The target is a dioxygenase from Bacillota, or possibly one domain of it. Its binding site is a largely hydrophobic set of strands, bordered by helices and loops. The starting design is a 92-residue minibinder that pairs its own strands with the target's through backbone hydrogen bonds.

Target sequence: MDHGTWTVLVHMCPKADIPVVQLSVNRRLTEEEGYNLGKELAPLREKGYLIFASGNVVHNLRAVEFDNPIGTPAADAFDEFIKEAVLARNDEAVIHYDTHKDADYAVPTKDHFRPLLYALGASEGETPMVYNNIRNLGSMSMTGYIFGMDE

Starting binder: RNPVLVTFTARSPDGSVSVTITARLDDDALIITVIVAELVRDDDERERRITSTRTFRFDVRFRRYVIVFPFFFFDDDDDDFFDSIFLFKLSS

Structure prediction before any mutation:
């Protein structure tokens, strides 16, 4: 299926009163290397940085269902599998996500999944709050995580 | 007044779907807003717009968050930008 070209627009700090640095991440990193990159960034949290990792756990453009407001069974199952692993701090299960039967459907390319691994590395030992735990368009997860809510 | 950290907007090629995700600060709160707008066609081929907005509020006092921020990437060529880490330096 040809879904055409989507228009994407990003605006960062339009008032320019908060310094921001964007780190472009080499897409050839392994899952373990991405996790380790996150660990290297963790000290920035003590220096007043908020760390945003932009990505989607389930991202399959070829399987998008434009009229479907929710997820397919495969999208739901994989998103739930990852969510359960993240909440349990089972980082190894997330690094080895490709052992799940729906992984090829959910993650046809790794580049949208890897940002979660950066966040897990930067938050080692912390349990996140899950927000916006939904799928849209059948094959797109909108689930987010926020680490640092611990007291 | 309320600094916006980042806004992502994606629109489908035919304009039938748009997603906007915004992260902003409001004093002691990080506010994340997700807006999904869809044009749907019913059995009579009539078009109507459905819009949903969800807002999440997190207390940022004394916290050093790491956020996984969901964003629709509809990739043609620019993978490195959308697989990015954003580092926002808050004033002390």
């Amino acid at each position: 299926m040809d879904h055409g070209t989507w228009t994407v627009l990003v605006h960062m700090c339009p008032k320019a009163d908060i310094p921001v640095v964007q780190l472009s991440v080499n897409r050839r990193l392994t899952e373990e290397e991405g996790y380790n990159l996150g660990k290297e960034l963790a000290p920035l949290r003590e220096k007043g940085y908020l760390i945003f990792a932009s990505g989607n756990v389930v991202h399959n453009l070829r399987a998008v269902e434009f009229d479907n407001p929710i997820g397919t069974p495969a999208a739901d199952a994989f998103d739930e599998f990852i969510k359960e692993a993240v909440l349990a701090r089972n980082d190894e299960a997330v690094i080895h996500y490709d052992t799940h039967k729906d992984a090829d459907y959910a993650v046809p390319t790794k580049d949208h999944f890897r940002p979660l691994l950066y966040a897990l590395g930067a938050s080692e030992g912390e349990t996140p709050m899950v927000y916006n735990n939904i799928r849209n368009l059948g094959s797109m997860s909108m689930t987010g995580y926020i680490f640092g809510m611990d007291e | 007044r309320n600094p916006v950290l980042v806004t992502f907007t994606a629109r489908s090629p035919d304009g039938s779907v748009s997603v906007t995700i915004t992260a902003r600060l409001d004093d002691d709160a990080l506010i994340i807003t997700v807006i999904v707008a869809e044009l749907v066609r019913d059995d009579d081929e009539r078009e109507r717009r459905i819009t949903s907005t969800r807002t999440f509020r997190f207390d940022v006092r004394f916290r050093r968050y790491v956020i996984v921020f969901p964003f629709f990437f509809f990739d043609d060529d620019d993978d490195d930008f959308f697989d990015s880490i954003f580092l926002f330096k808050l004033s002390s």

All structures and verdicts here come from computed predictions, not from measured binding. Each design is built on and compared with the reference, meaning the best binder so far. Replacements are always in the binder, and the residues they are said to touch are the target's.

## Design 1

The replacements are V4I+F56Y+F58D+R64Y. V4 touches target P14, F56 lies against Y131 and N132, F58 covers M129, Y131, I146 and M149, and R64 hydrogen-bonds with R45.

This is predicted to be a poorer binder than the reference. Binder Y64 keeps backbone bonds to R45 and reaches G48 and Y49, but I4 has no stable partner, Y56 moves to M129 and M149, and D58 only grazes the target. Trading a ring for a carboxylate on a hydrophobic patch is a plausible cost.

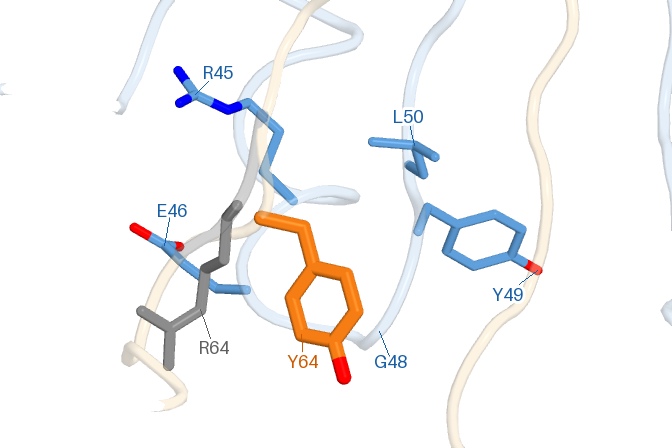
R64Y near target R45, G48 and Y49, with the old side chain in gray, the new one in orange and target residues in blue. Throughout, dashed lines are the polar contacts of just the one model drawn; a bond that most other predictions lack is treated as absent in the text.

## Design 2

Next is V6A+R54Y+I85V+F88T. V6 touches target M12, R54 hydrogen-bonds to N132, I85 rests on L41 and Y118, and F88 sits among C13, I18, V20 and F52.

This variant is expected to bind more weakly than the reference. The binder settles differently, with A6 on I18 and Y54 on Y131. V85 loses L41, while T88 bonds to the P19 backbone but gives up C13 and I18. Smaller side chains probably bury less hydrophobic surface.

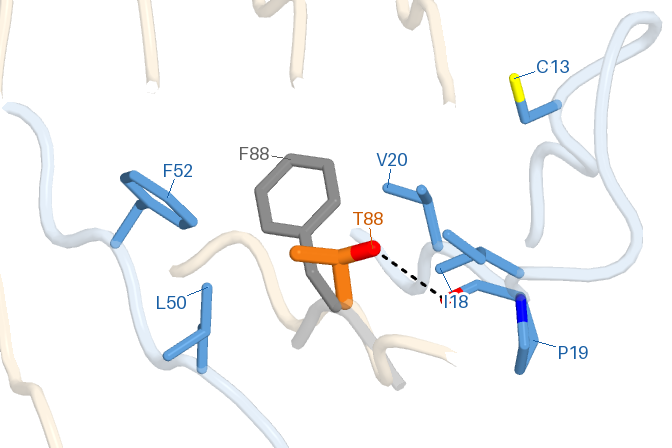
F88T with target C13, I18, P19, V20, L50 and F52.

## Design 3

In V4R+R11L+F56W, the outgoing V4 touches target P14, R11 pairs its backbone with T7, and F56 contacts Y131 and N132.

Per the model, the combination probably impairs recognition of the target. L11 keeps the backbone bond and W56 keeps the same partners, while R4 merely brushes I18. Binder L5 and L30 both come off target F52, which may matter, though the contacts offer no clear cause.

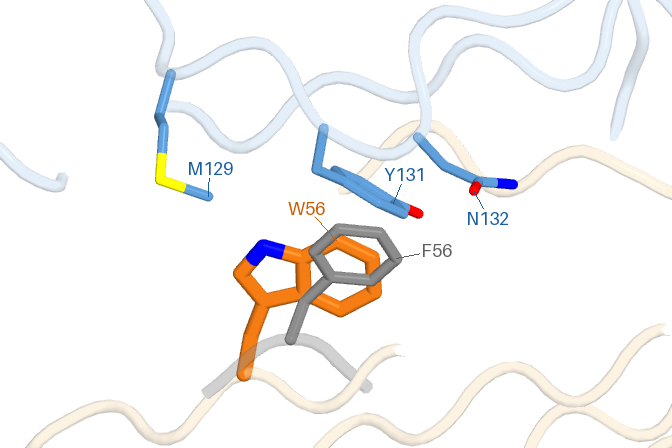
F56W beside target M129, Y131 and N132.

## Design 4

Here we have V68F+F71L+F88I. V68 rests on target L116 and Y145, F71 touches V8 and bonds to N56 through its backbone, and F88 contacts C13, I18, V20 and F52.

The binder is predicted to hold more weakly than the reference. F68 additionally reaches G55, N56, V57 and P115, and L71 gains a backbone bond to G55, but I88 loses C13 and I18. The extra contacts may reflect crowding around the new ring more than a good fit.

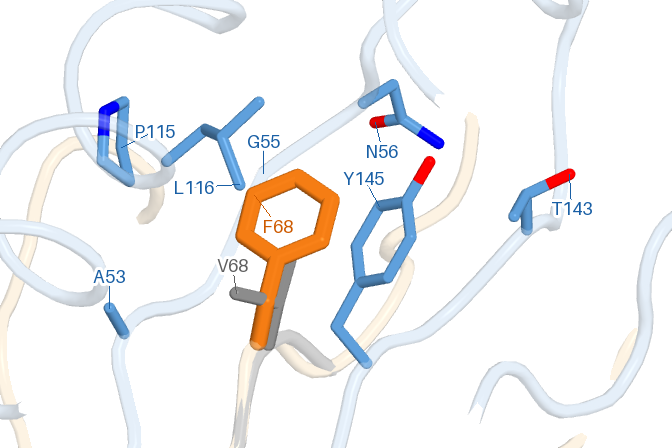
V68F among target G55, N56, P115, L116 and Y145.

## Design 5

This one is I32M+F73S+I85F+L87M. I32 touches target Y131, and F73 lies against S54 and H112. I85 rests on L41 and Y118, and L87 nestles among V21, L23, L44, Y49 and I51.

The prediction classes it as strongly affinity-reducing. The model cannot place the binder reliably, so there are no new contacts to read. Reshaping the neighboring aliphatic side chains at binder positions 85 and 87 could be responsible, as could losing the ring at 73.

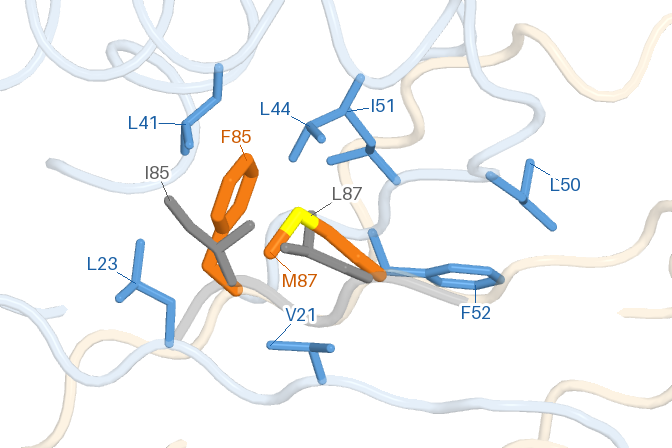
L87M and I85F with target V21, L23, L41, L44 and I51.

## Design 6

The set is L5T+Y65L+D83S+S91A. L5 pairs with target C13 and touches I18 and F52, while Y65 lies over I146, G148 and M149. D83 sits against D111, another acid, and S91 has no lasting partner.

With these replacements, the interaction is predicted to be favored, and all four go into the new reference. The binder repositions, and T5 lets go of the target. L65 meets L50 while keeping its backbone bond to I51, S83 hydrogen-bonds to H112, and A91 makes a backbone bond to G48. Relieving charge repulsion and extending the backbone pairing are both reasonable explanations, but neither is tested alone.

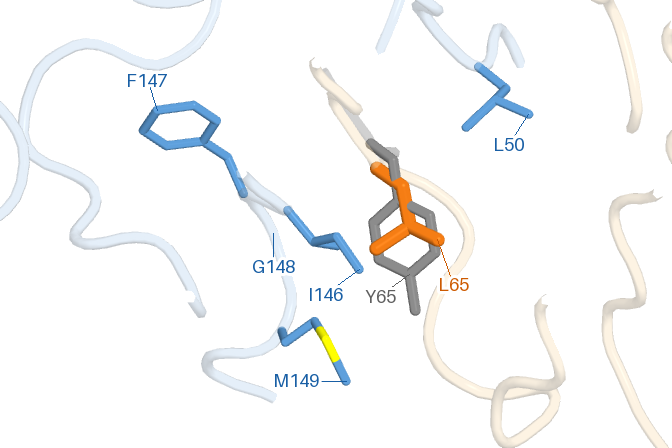
Y65L with target L50, I146, G148 and M149.

## Design 7

S92N changes the binder's last residue, which only grazes target K47.

It is predicted to be a better binder than the reference, so N92 is carried forward. The asparagine also just brushes K47. Farther away, binder F71 regains its backbone bond to N56 and binder D76 meets L61, while binder P70 loses Y131 and G144. The local contacts do not explain the gain.

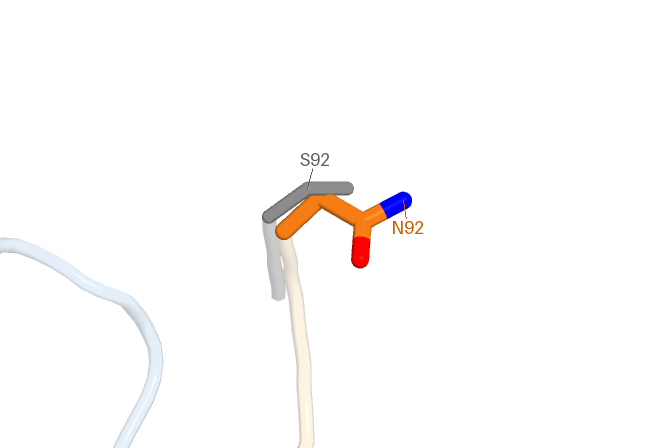
S92N, with no target residue near enough to be drawn.

## Design 8

Now consider F58Y+R64N+F71W. F58 covers target I146 and M149. R64 lies along R45 and forms a salt bridge with E46, and F71 touches S54 and bonds to N56.

This variant is expected to bind much more weakly than the reference. Y58 trades M149 for Y131, N64 retains hydrogen bonds to R45 but loses the salt bridge, and W71 hardly reaches G55 and N56. The missing charge pair and a poorly seated indole may both contribute.

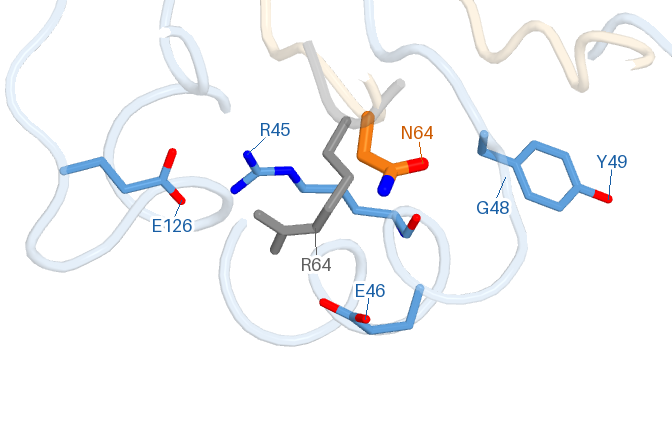
R64N near target R45, E46 and E126.

## Design 9

The replacements are L65W+P70R+D79Y+I85Y. L65 touches target L50 and G148, P70 rests on M142 and T143, D79 hydrogen-bonds to H59, and I85 fits against A53, P115 and Y118.

Per the model, this probably impairs recognition severely, and no dependable bound arrangement emerges. Every new side chain is larger, so overcrowding is a natural guess. As in design 5, an aromatic at binder position 85 accompanies the collapse without being isolated as its cause.

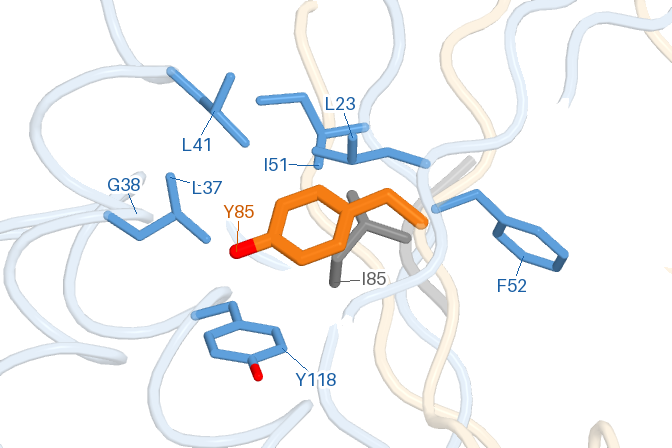
I85Y with target L23, L41, I51 and Y118.

## Design 10

In T7V+I21V+F71M+D80T, the original T7 brushes target V20, I21 touches F52, and F71 contacts S54 and N56. D80 forms a salt bridge with R27 but also sits near the acidic D111.

Predicted binding is much weaker than for the reference. V7 settles on V20 and T80 on D111, but V21 loses F52, M71 makes only glancing contact, and the salt bridge disappears. Binder V6 and F8 also leave V20. These losses apparently outweigh removing an acid from beside D111.

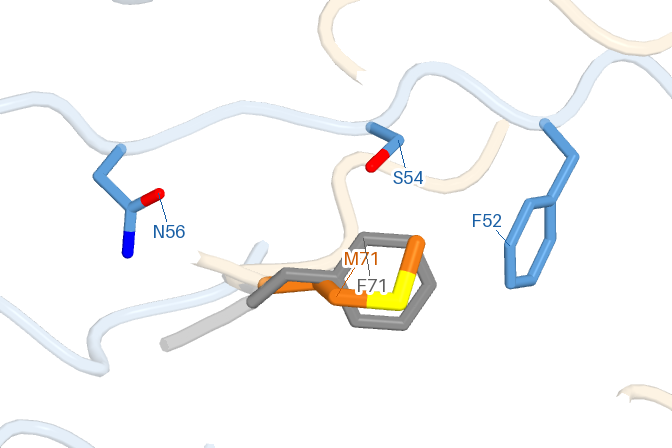
F71M near target F52, S54 and N56.

## Design 11

Next comes I32F+R61G+F86G+L87V. I32 touches target L50, and R61 grazes E151. F86 lies on Q22 and F52, and L87 contacts V21, L44, Y49 and I51.

The predicted classification is strongly affinity-reducing. F32 moves to F52, and G61 only skims G148. G86 and V87 keep their backbone bonds, but the former loses its packing and the latter no longer fits against V21 and I51. This suggests that strand pairing needs side-chain burial to back it up. Glycine is also a poor strand former.

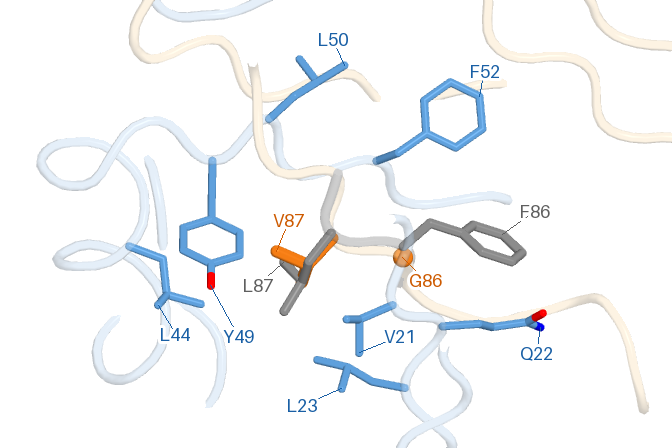
L87V and F86G with target V21, Q22, L44, Y49 and F52.

## Design 12

This design carries V6T+T7F+L65V+V66I. V6 rests on target P19 and V20, T7 brushes V20, L65 touches L50 and G148, and V66 sits among R45, I51, A119 and F147.

The interaction is expected to be heavily disfavored relative to the reference. T6 retains only faint contact, F7 reaches C13, V65 loses G148, and I66 extends to A122 and S123. The space beside those small residues may be too tight for isoleucine, although the weakened grip at binder position 6 is another candidate.

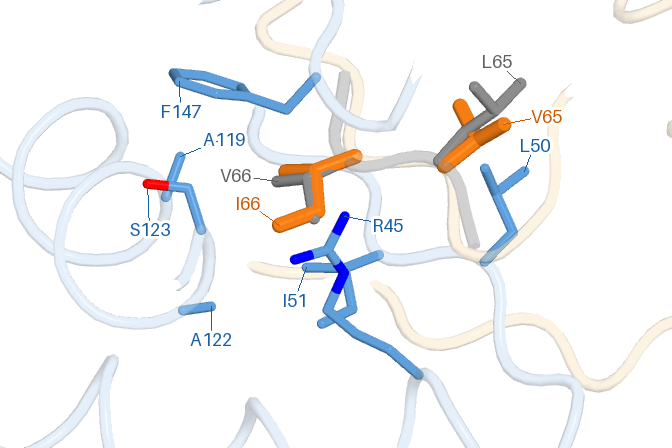
V66I and L65V with target R45, L50, I51, A119, A122 and F147.

## Design 13

The set is I67Y+V68N+P70F+F73R. I67 lies on target L50, F52 and I146 and pairs with I51 and A53. V68 pairs with and rests on Y145, P70 touches M142 and T143, and F73 skims L61.

This is predicted to be a far poorer binder than the reference, and the model finds no convincing way to seat it. Binder positions 67 and 68 bond to target strands on both sides, so added bulk and a buried polar amide there could plausibly upset the whole interface.

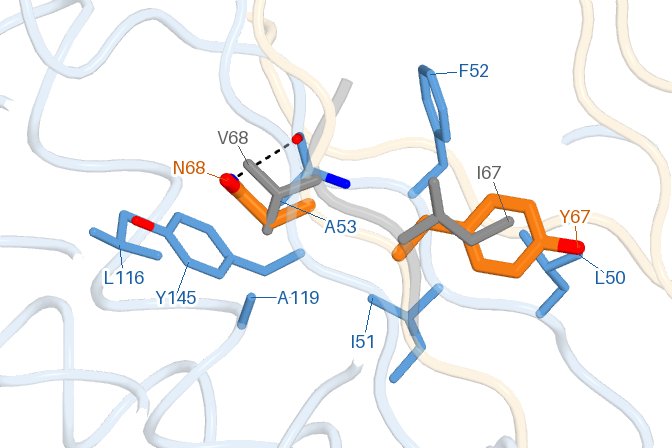
I67Y and V68N with target L50, I51, F52, A53 and Y145.

## Design 14

Here the replacements are V66E+F69L+K89M. V66 is enclosed by target R45, I51, A119 and F147, and F69 lies on F52. K89 touches A16, D17, P19 and Y49 and bonds to the backbones of A16 and K47.

This variant is predicted to show far weaker binding than the reference. E66 keeps the same neighbors, L69 keeps F52 and adds Y131, and M89 retains only P19 and Y49. My main suspect is the glutamate, which brings a charge into a mostly nonpolar pocket and forms no salt bridge with R45.

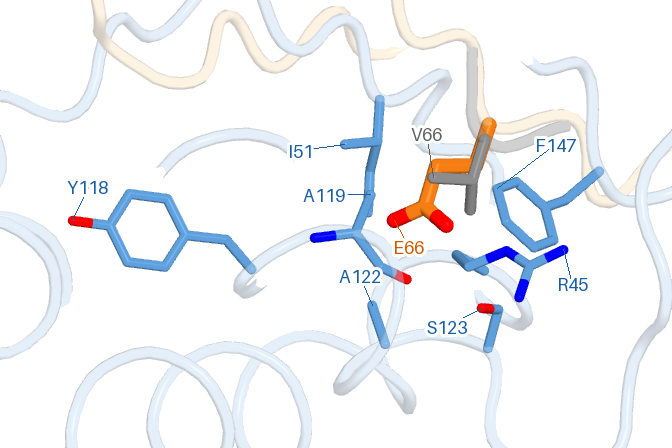
V66E among target R45, I51, A119 and F147.

## Design 15

R54P replaces a strand residue that only brushes target Y131 and N132.

Per the model, it probably does serious harm to recognition. P54 has no persistent contact, binder V34 leaves F52, and binder F71 loses its bond to N56. Since the arginine touched so little, the likely problem is the binder's own structure: proline lacks a backbone NH and tends to distort strands.

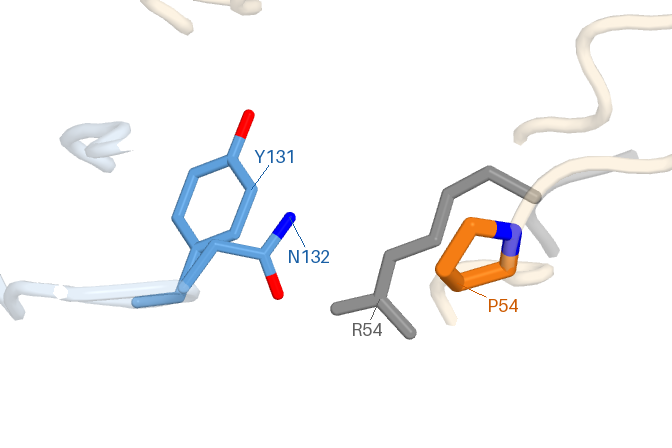
R54P beside target Y131 and N132.

## Design 16

In F56L+D79S+K89Q, the outgoing F56 touches target Y131 and I146, and D79 bonds to H59 and lies against H112. K89 contacts A16, D17, P19, K47 and Y49.

This binder is predicted to bind more strongly than the reference and takes its place, with all three replacements kept. L56 stays on Y131, S79 only skims H59, L61 and H112, and Q89 keeps P19 and Y49. Binder I32 picks up F52. All three replaced positions lose contacts, so the gain has no obvious source. Q89 does keep the same partners as M89 in design 14, hinting that the trouble there lay elsewhere.

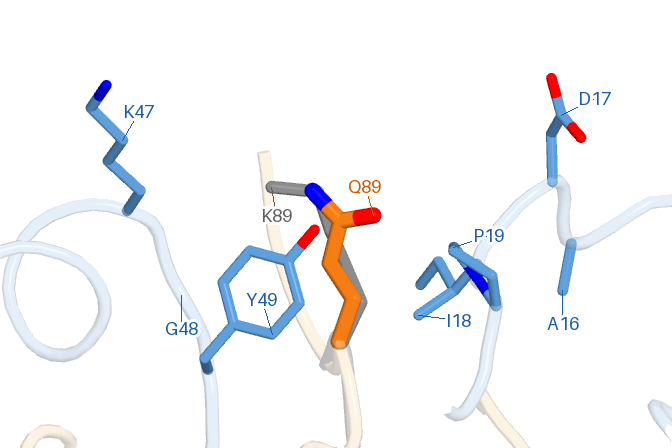
K89Q near target A16, D17, P19, K47 and Y49.

## Design 17

F62S changes a loop residue whose ring rests on target M149.

It is classed as affinity-neutral in the prediction, so the reference keeps F62. S62 hydrogen-bonds to the G148 backbone, and binder R61 pairs with M149. These polar contacts may make up for the lost ring.

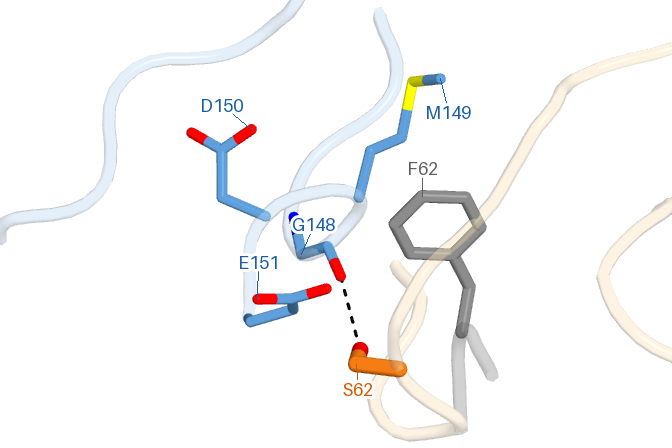
F62S near target G148, M149 and E151.

## What the predictions favor

The best binder overall is design 16, which differs from the start by L5T+F56L+Y65L+D79S+D83S+K89Q+S91A+S92N. It is predicted to bind far better than the starting design, with a confidently modelled interface.

Final binder: RNPVTVTFTARSPDGSVSVTITARLDDDALIITVIVAELVRDDDERERRITSTRTLRFDVRFRRLVIVFPFFFFDDDDSDFFSSIFLFQLAN

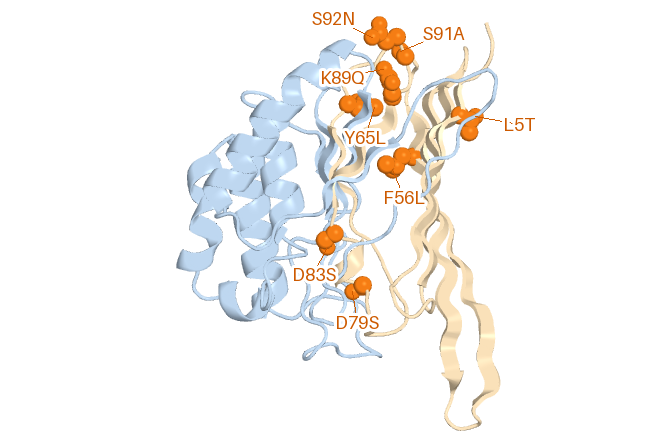
The whole final complex, with the target in pale blue, the binder in pale orange and the side chains that differ from the start as orange spheres.

The predictions favor a binder that threads two strands into the target's sheet. Binder residues 65 to 69 pair with target I51, A53, G55, Y145 and F147, while binder residues 84 to 91 pair with P19, V21, L23, G48, L50, F52 and S54.

Along these strands, the preferred side chains are hydrophobic and closely sized. Binder L65, V66, I67, V68, I85 and L87 supply aliphatic packing, and binder F69, F86 and F88 gather around target F52. At the margins, the favored design keeps binder F58 on target I146 and M149, F71 on S54, and R64 paired with E46. It also has a small neutral residue at binder position 83, beside target D111 and H112. Binder position 62 accepts either phenylalanine or serine.

The things to avoid are charge or extra bulk at binder positions 66 to 68, aromatics at 85, smaller side chains at 85 to 88, and proline at 54. Only the proline warning rests on a lone replacement, and the others are inferred from changes made in groups.